The target is a DUF2247 family protein from Marinifilaceae. Its binding site combines a largely hydrophobic helical surface with neighbouring loops that carry aromatic and charged side chains.

Target sequence: MDNNLESDWNKLLYKISEDFNVNADLNGTLLLIGIQEREEGFKEFYSKDDKMAHINLATCRLLMKWNYYSIEGYDENKWPIFKKNKMIPPFSKEKEELLLKSSIVEYFKESNYLED

The binder is a nanobody (VHH), starting from this sequence: EVQLVESGGGLVQAGGSLRLSCAASGFTPLPVSMDWYRQAPGKQRVVVASISFIGKTAYSNSVKGRFTISRDNAKNTVYLQMNSLKPEDTAVYYCAAETVGSNWDFKLYWGQGTQVTVSS

Computed backbone of the complex, before any changes:
Amino acid sequence: MDNNLESDWNKLLYKISEDFNVNADLNGTLLLIGIQEREEGFKEFYSKDDKMAHINLATCRLLMKWNYYSIEGYDENKWPIFKKNKMIPPFSKEKEELLLKSSIVEYFKESNYLED
Amino acid sequence: EVQLVESGGGLVQAGGSLRLSCAASGFTPLPVSMDWYRQAPGKQRVVVASISFIGKTAYSNSVKGRFTISRDNAKNTVYLQMNSLKPEDTAVYYCAAETVGSNWDFKLYWGQGTQVTVSS
Repeated sequence: MDNNLESDWNKLLYKISEDFNVNADLNGTLLLIGIQEREEGFKEFYSKDDKMAHINLATCRLLMKWNYYSIEGYDENKWPIFKKNKMIPPFSKEKEELLLKSSIVEYFKESNYLED
Repeated sequence: EVQLVESGGGLVQAGGSLRLSCAASGFTPLPVSMDWYRQAPGKQRVVVASISFIGKTAYSNSVKGRFTISRDNAKNTVYLQMNSLKPEDTAVYYCAAETVGSNWDFKLYWGQGTQVTVSS
């Protein structure tokens, strides 16, 4: 495990936990990203009640950087429909988690929420 | 205690501008989003602008390009700059805050509203 990633990940979880009074974990960070990424046009359609839908949205958005997914269109509730791109060898569970953590840290650094 | 206090409403001529302010206090933990809603006479309350805790903004189609939401974190205050106002923008404007609880449940808090009237 990259020591810089582990340090940044722990800093992020601490900051989120303090700012929002939660026990931040992987799913919580994805939920927060999903809220930021959920639609064109704010809250016009409200499937935002579904925590798992927000988590899935965030996961797919983040993995688009790695060319695992692309947006094929949008459903009737303005949720993006993701298409899984070409077969890429499956990561181990551990490797997939590290990829997500790295992408989450990058997301919050790009938004200036987490310091470099 | 959570409080949201709007100010800056009033009467303005079409084509004019107004700046609304919303002072937030008592939010521990911080809101994940701050929003402006409006309610025109006889209509439902609808969202017009939002700003997230990371500063990402969103707008309804009816106000895009005319309204700008912004936040001053030091003052814990959110603003709505309204330009090129039209009579159809006449409404009570409400500040709202979206929060999460310790179990990640979302909750919405409301201010009391400020009247905006745009004359032709």

Numbering runs sequentially along each chain and follows no antibody scheme. Nothing here is measured: all structures and outcomes are computed predictions. Each trial mutates the incumbent, the best binder so far, and is compared with it.

Trial 1 is Ser50→Thr in CDR2, where the serine lies against target Phe42. The mutation is predicted to be harmless, and the start remains the incumbent. Threonine makes no lasting contact, which suggests that the serine's contributes little.

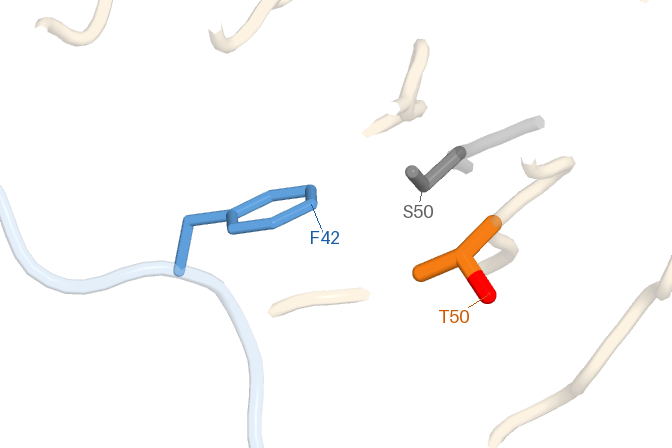
Ser50→Thr beside target Phe42, with the old side chain gray, the new one orange and the target's residue blue. These views use one predicted model apiece and draw its polar contacts as dashes; only those that persist from model to model count as bonds in the text.

Trial 2 pairs Phe53→Met in CDR2 with Ser102→Phe in CDR3. Phe53 sits among target Phe20, Leu32, Gln36, Phe108 and Tyr113, while Ser102 grazes target Asn21 and Val22. The pair is predicted to be harmful and is dropped. Methionine loses target Leu32 and Phe108, and Phe102 stays peripheral. Poorer filling of the hydrophobic pocket is the likely cause, though neither mutation is tested alone.

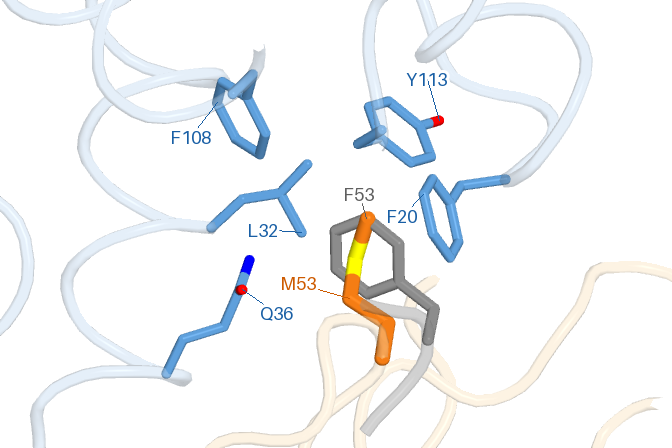
Phe53→Met among target Phe20, Leu32, Gln36, Phe108 and Tyr113.

Trial 3 makes Ile54→Gln in CDR2. The isoleucine touches target Gln36, Tyr107, Phe108, Ser111 and Tyr113. The predicted effect is very harmful, so the incumbent stands. Glutamine hydrogen-bonds to target Gln36 and Ser111 but leaves both tyrosines. Those bonds apparently cannot repay the lost nonpolar packing and the cost of burying an amide.

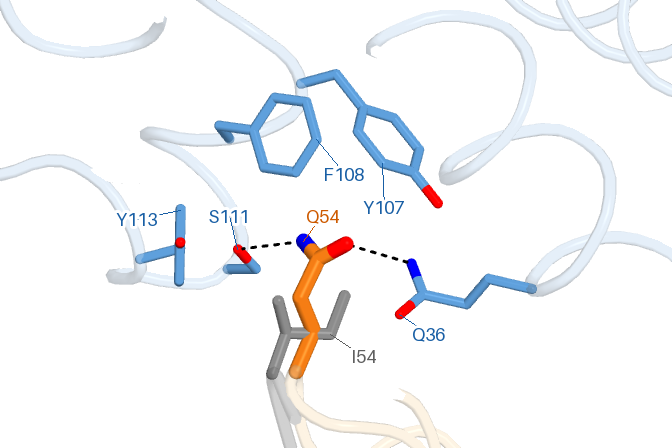
Ile54→Gln with target Gln36, Tyr107, Phe108, Ser111 and Tyr113.

Trial 4 tests Glu98→Leu in CDR3, where the glutamate forms a salt bridge with target Arg38. This is predicted to be helpful, and the variant becomes the incumbent. Leucine settles against target Ile35, Phe42 and Tyr46, and binder Ala96 and Leu108 also reach that phenylalanine. Covering this hydrophobic patch is probably worth more than an ion pair that competes with water.

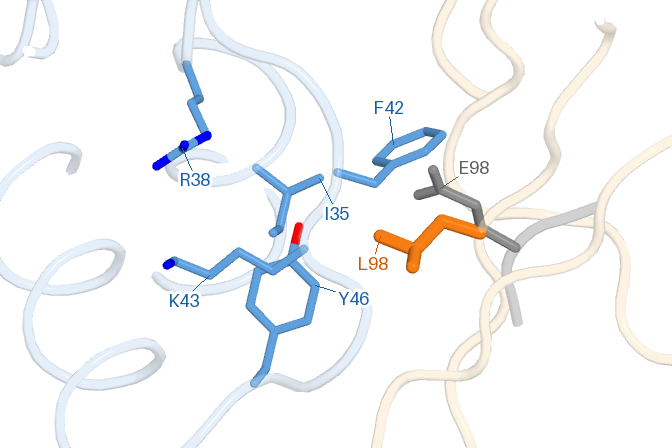
Glu98→Leu with target Ile35, Arg38, Phe42, Lys43 and Tyr46.

Trial 5 combines Gly101→Ser and Ser102→Pro, at CDR3 positions that only brush target Asn21 and Val22. The two are predicted to be harmless but are not kept. Both new residues stay at the rim, with proline also skimming target Asn23, so there seems little to gain or lose.

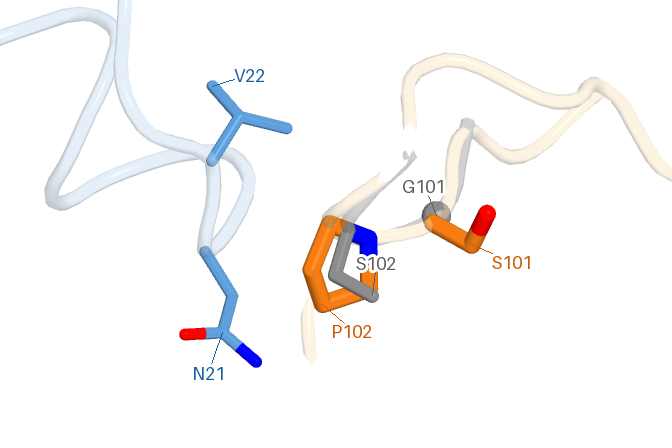
Gly101→Ser and Ser102→Pro near target Asn21 and Val22.

Trial 6 is Ile54→Val, at the CDR2 residue touching target Gln36, Tyr107, Phe108, Ser111 and Tyr113. The prediction is neutral, and isoleucine stays. Valine retains the last three partners. Set beside the glutamine result, this suggests that nonpolar character matters more here than full reach.

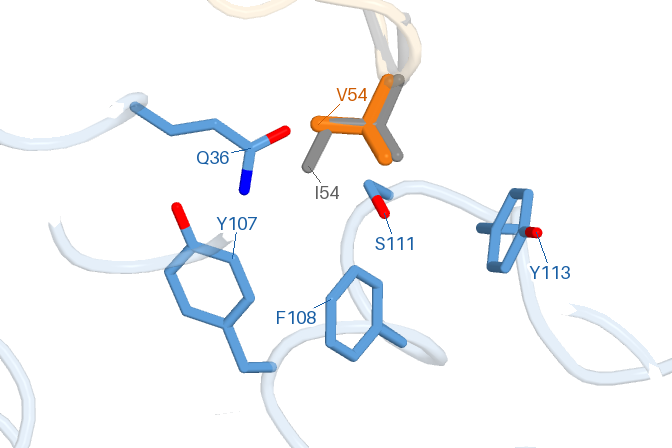
Ile54→Val with target Gln36, Tyr107, Phe108, Ser111 and Tyr113.

Trial 7 joins Val32→Ile in CDR1 with Trp104→Ile in CDR3. Val32 rests on target Phe20 and Leu32. Trp104 covers target Val22, Ala24, Gly28, Leu31 and Leu32, and its backbone hydrogen-bonds to target Lys51. Together the mutations are predicted to be harmless, leaving the incumbent in place. Ile32 adds target Phe42, while Ile104 keeps only target Leu31. The contacts do not readily explain why so large a loss is tolerated, although one mutation may offset the other.

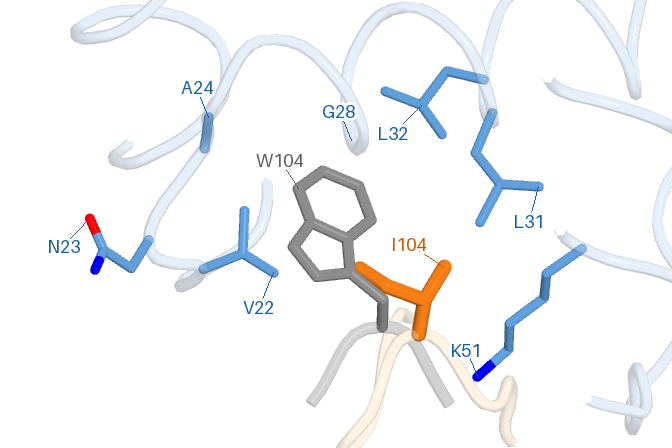
Trp104→Ile with target Val22, Ala24, Gly28, Leu31, Leu32 and Lys51.

Trial 8 makes Ser52→Asn in CDR2 and Ser102→Ile in CDR3. Ser52 touches and hydrogen-bonds to target Gln36, and Ser102 skims target Asn21 and Val22. No real change is predicted, and neither is retained. Asparagine keeps the contact without the bond, and Ile102 remains marginal. New hydrogen bonds elsewhere, including one from the binder's Lys56 backbone to target Gln36, may compensate.

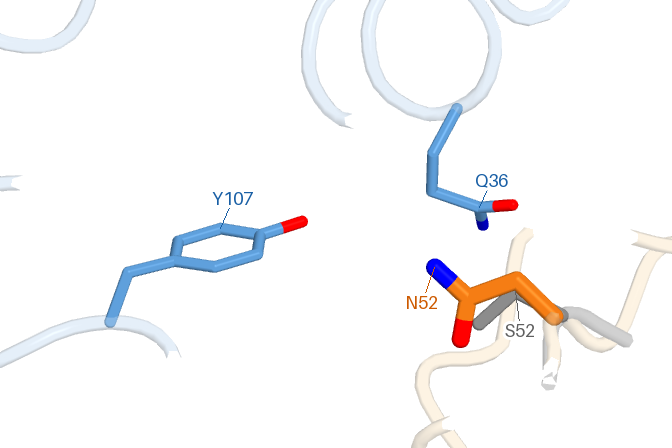
Ser52→Asn near target Gln36 and Tyr107.

Trial 9 tests Asp35→Trp in CDR1, where the aspartate lies against target Phe42. The swap is predicted to be harmless and is not adopted. Tryptophan meets the same ring. Binder Leu30 gains contacts with target Asp19 and Phe20, while binder Ser33, Tyr37 and Val47 lose theirs around target Gly41 and Phe42, plausibly an even trade.

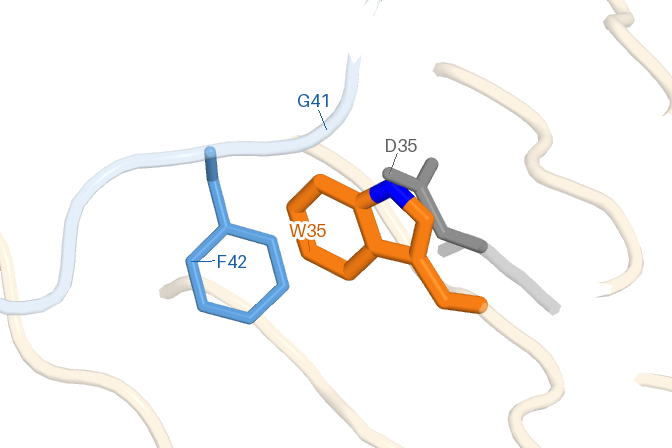
Asp35→Trp beside target Gly41 and Phe42.

Trial 10 is Phe106→Thr in CDR3. The phenylalanine spans target Leu31, Ile35 and Tyr46. Predicted to be harmful, the mutation is set aside. Threonine reaches only the tyrosine and is probably too short and polar to cover the two aliphatic helix residues.

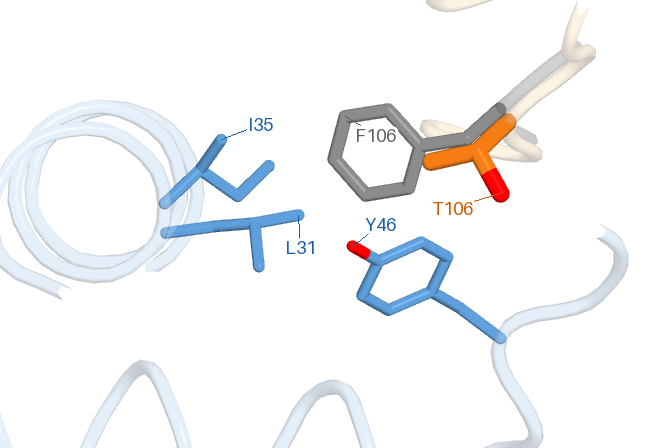
Phe106→Thr with target Leu31, Ile35 and Tyr46.

Trial 11 couples Lys56→Arg in CDR2 with Ser102→Pro in CDR3. Lys56 forms a salt bridge with target Glu37, and Ser102 lightly touches target Asn21 and Val22. The combination is predicted to be harmless, and the incumbent is unchanged. Arginine preserves the bridge and adds packing and a hydrogen bond with target Tyr107, while proline stays at the edge. Either positive side chain seems to serve.

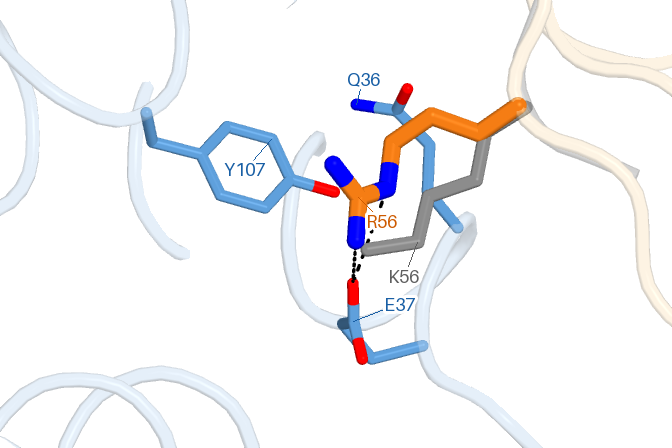
Lys56→Arg with target Gln36, Glu37 and Tyr107.

Trial 12 makes Ala58→Phe in CDR2 and Asn103→Gly in CDR3. Ala58 has no stable partner on the target, and Asn103 just grazes target Lys51. The pair is predicted to be helpful, and both join Leu98 in the new incumbent. Phe58 lies against target Glu39 and Glu40, and the Gly103 backbone hydrogen-bonds to target Lys51. Binder Leu30 also engages target Asp19 and Phe20, though a few contacts elsewhere lapse. The ring may extend the covered surface while glycine lets the loop adjust, but the credit cannot be divided.

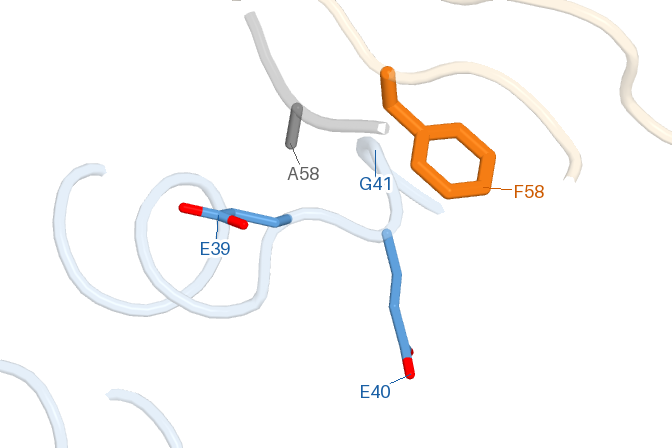
Ala58→Phe beside target Glu39, Glu40 and Gly41.

Trial 13 tests Phe53→Leu, at the CDR2 ring now touching target Phe20, Leu32, Phe108 and Tyr113. It is predicted to be strongly harmful and is discarded. Like methionine, leucine loses target Leu32 and Phe108, and new polar contacts from binder Ser33 and Asp35 to target Arg38 do not rescue it. The pocket appears to need the ring's length and flat face.

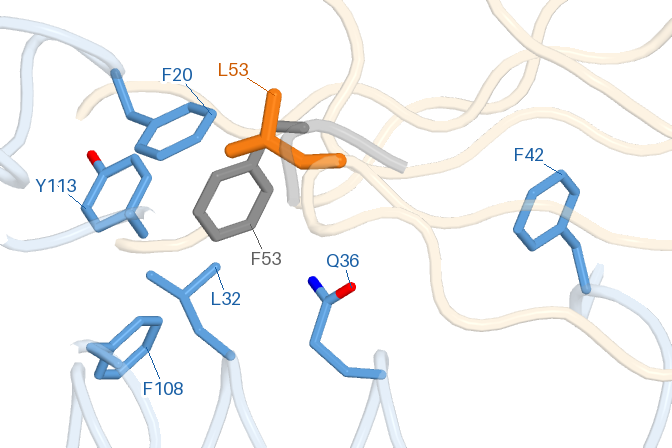
Phe53→Leu with target Phe20, Leu32, Phe108 and Tyr113.

Trial 14 combines Pro29→Ser in CDR1 with Lys107→Ser in CDR3. Pro29 rests on target Phe20 and Asn21, and Lys107 only brushes target Glu44. The predicted effect is harmful, so neither is kept. Ser29 holds the phenylalanine alone, Ser107 has no lasting contact, and binder Leu98 slips off target Lys43 and Glu44. This trial by itself cannot assign the loss to either mutation.

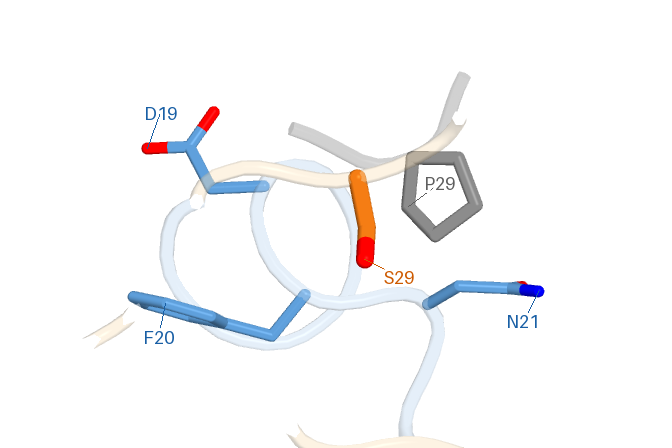
Pro29→Ser near target Asp19, Phe20 and Asn21.

Trial 15 makes Trp104→Phe and Asp105→Ser in CDR3. Trp104 covers target Val22, Gly28, Leu31 and Leu32. Its backbone hydrogen-bonds to target Lys51, which also forms a salt bridge with binder Asp105. These mutations are predicted to be harmful, and the incumbent holds. Phenylalanine keeps all the tryptophan's partners and adds target Ala24, whereas serine scarcely reaches the lysine. The broken bridge is the likelier cause, though it is not isolated.

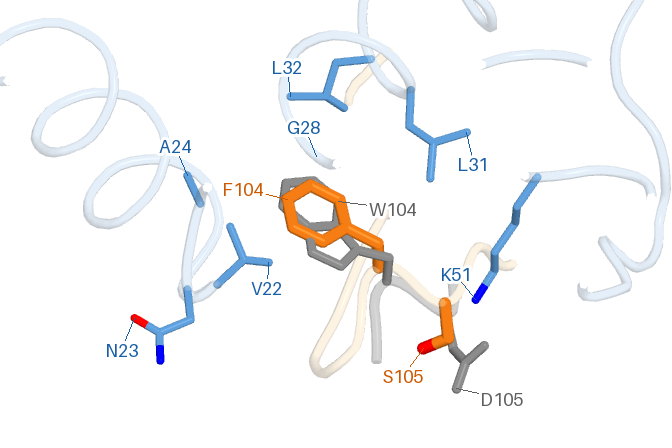
Trp104→Phe and Asp105→Ser with target Val22, Ala24, Gly28, Leu31, Leu32 and Lys51.

Trial 16 is Pro29→Ser alone, replacing the CDR1 proline that lies on target Phe20 and Asn21. The mutation is predicted to be harmful and is rejected. Contact with the asparagine is lost and the wider shifts of trial 14 recur, so this mutation appears sufficient to explain that result. Proline probably supplies both packing and a rigid loop shape.

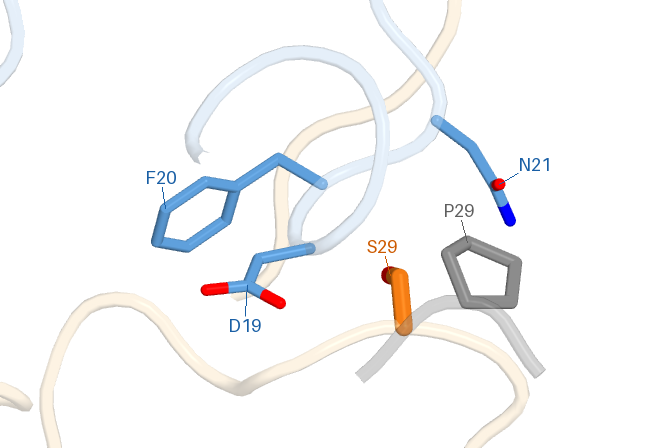
Pro29→Ser beside target Asp19, Phe20 and Asn21.

The best variant overall is the incumbent from trial 12, carrying Glu98→Leu, Ala58→Phe and Asn103→Gly. It ranks far above the start, and its interface is predicted with confidence.

Final sequence: EVQLVESGGGLVQAGGSLRLSCAASGFTPLPVSMDWYRQAPGKQRVVVASISFIGKTFYSNSVKGRFTISRDNAKNTVYLQMNSLKPEDTAVYYCAALTVGSGWDFKLYWGQGTQVTVSS

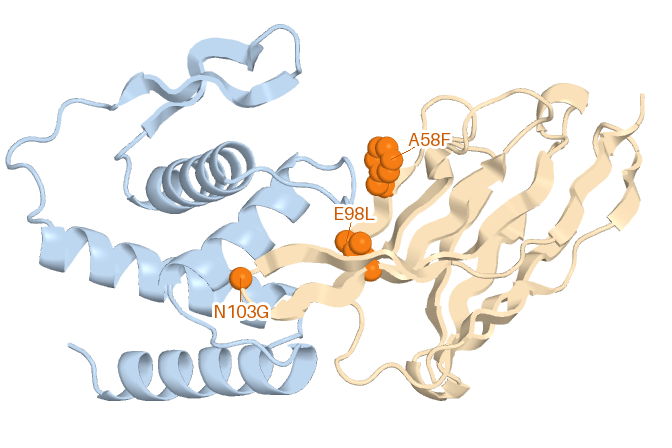
The whole final complex, with the target pale blue, the binder pale orange and the side chains that differ from the start as orange spheres.

Against this target, the predictions favor well-fitted hydrophobic side chains. The binder does best with phenylalanine at 53 for the pocket lined by target Phe20, Leu32, Phe108 and Tyr113, and with isoleucine or valine at 54. Leucine at 98 and phenylalanine at 106 suit the patch around target Ile35, Phe42 and Tyr46, and proline at 29 suits target Phe20 and Asn21. Binder Phe58 and Gly103 are favored as a pair.

Around that core, the best design keeps a positive residue at 56 for target Glu37, although its removal is untested, and an aspartate at 105 for target Lys51, which probably matters. Binder positions 35, 50, 52, 101 and 102 accept some substitutions without gain, and 104 accepts isoleucine, at least alongside Ile32. The predictions argue against aliphatic replacements at 53, small polar residues at 29 or 106, and giving up nonpolar packing at 54 or 98 for hydrogen bonds or a salt bridge.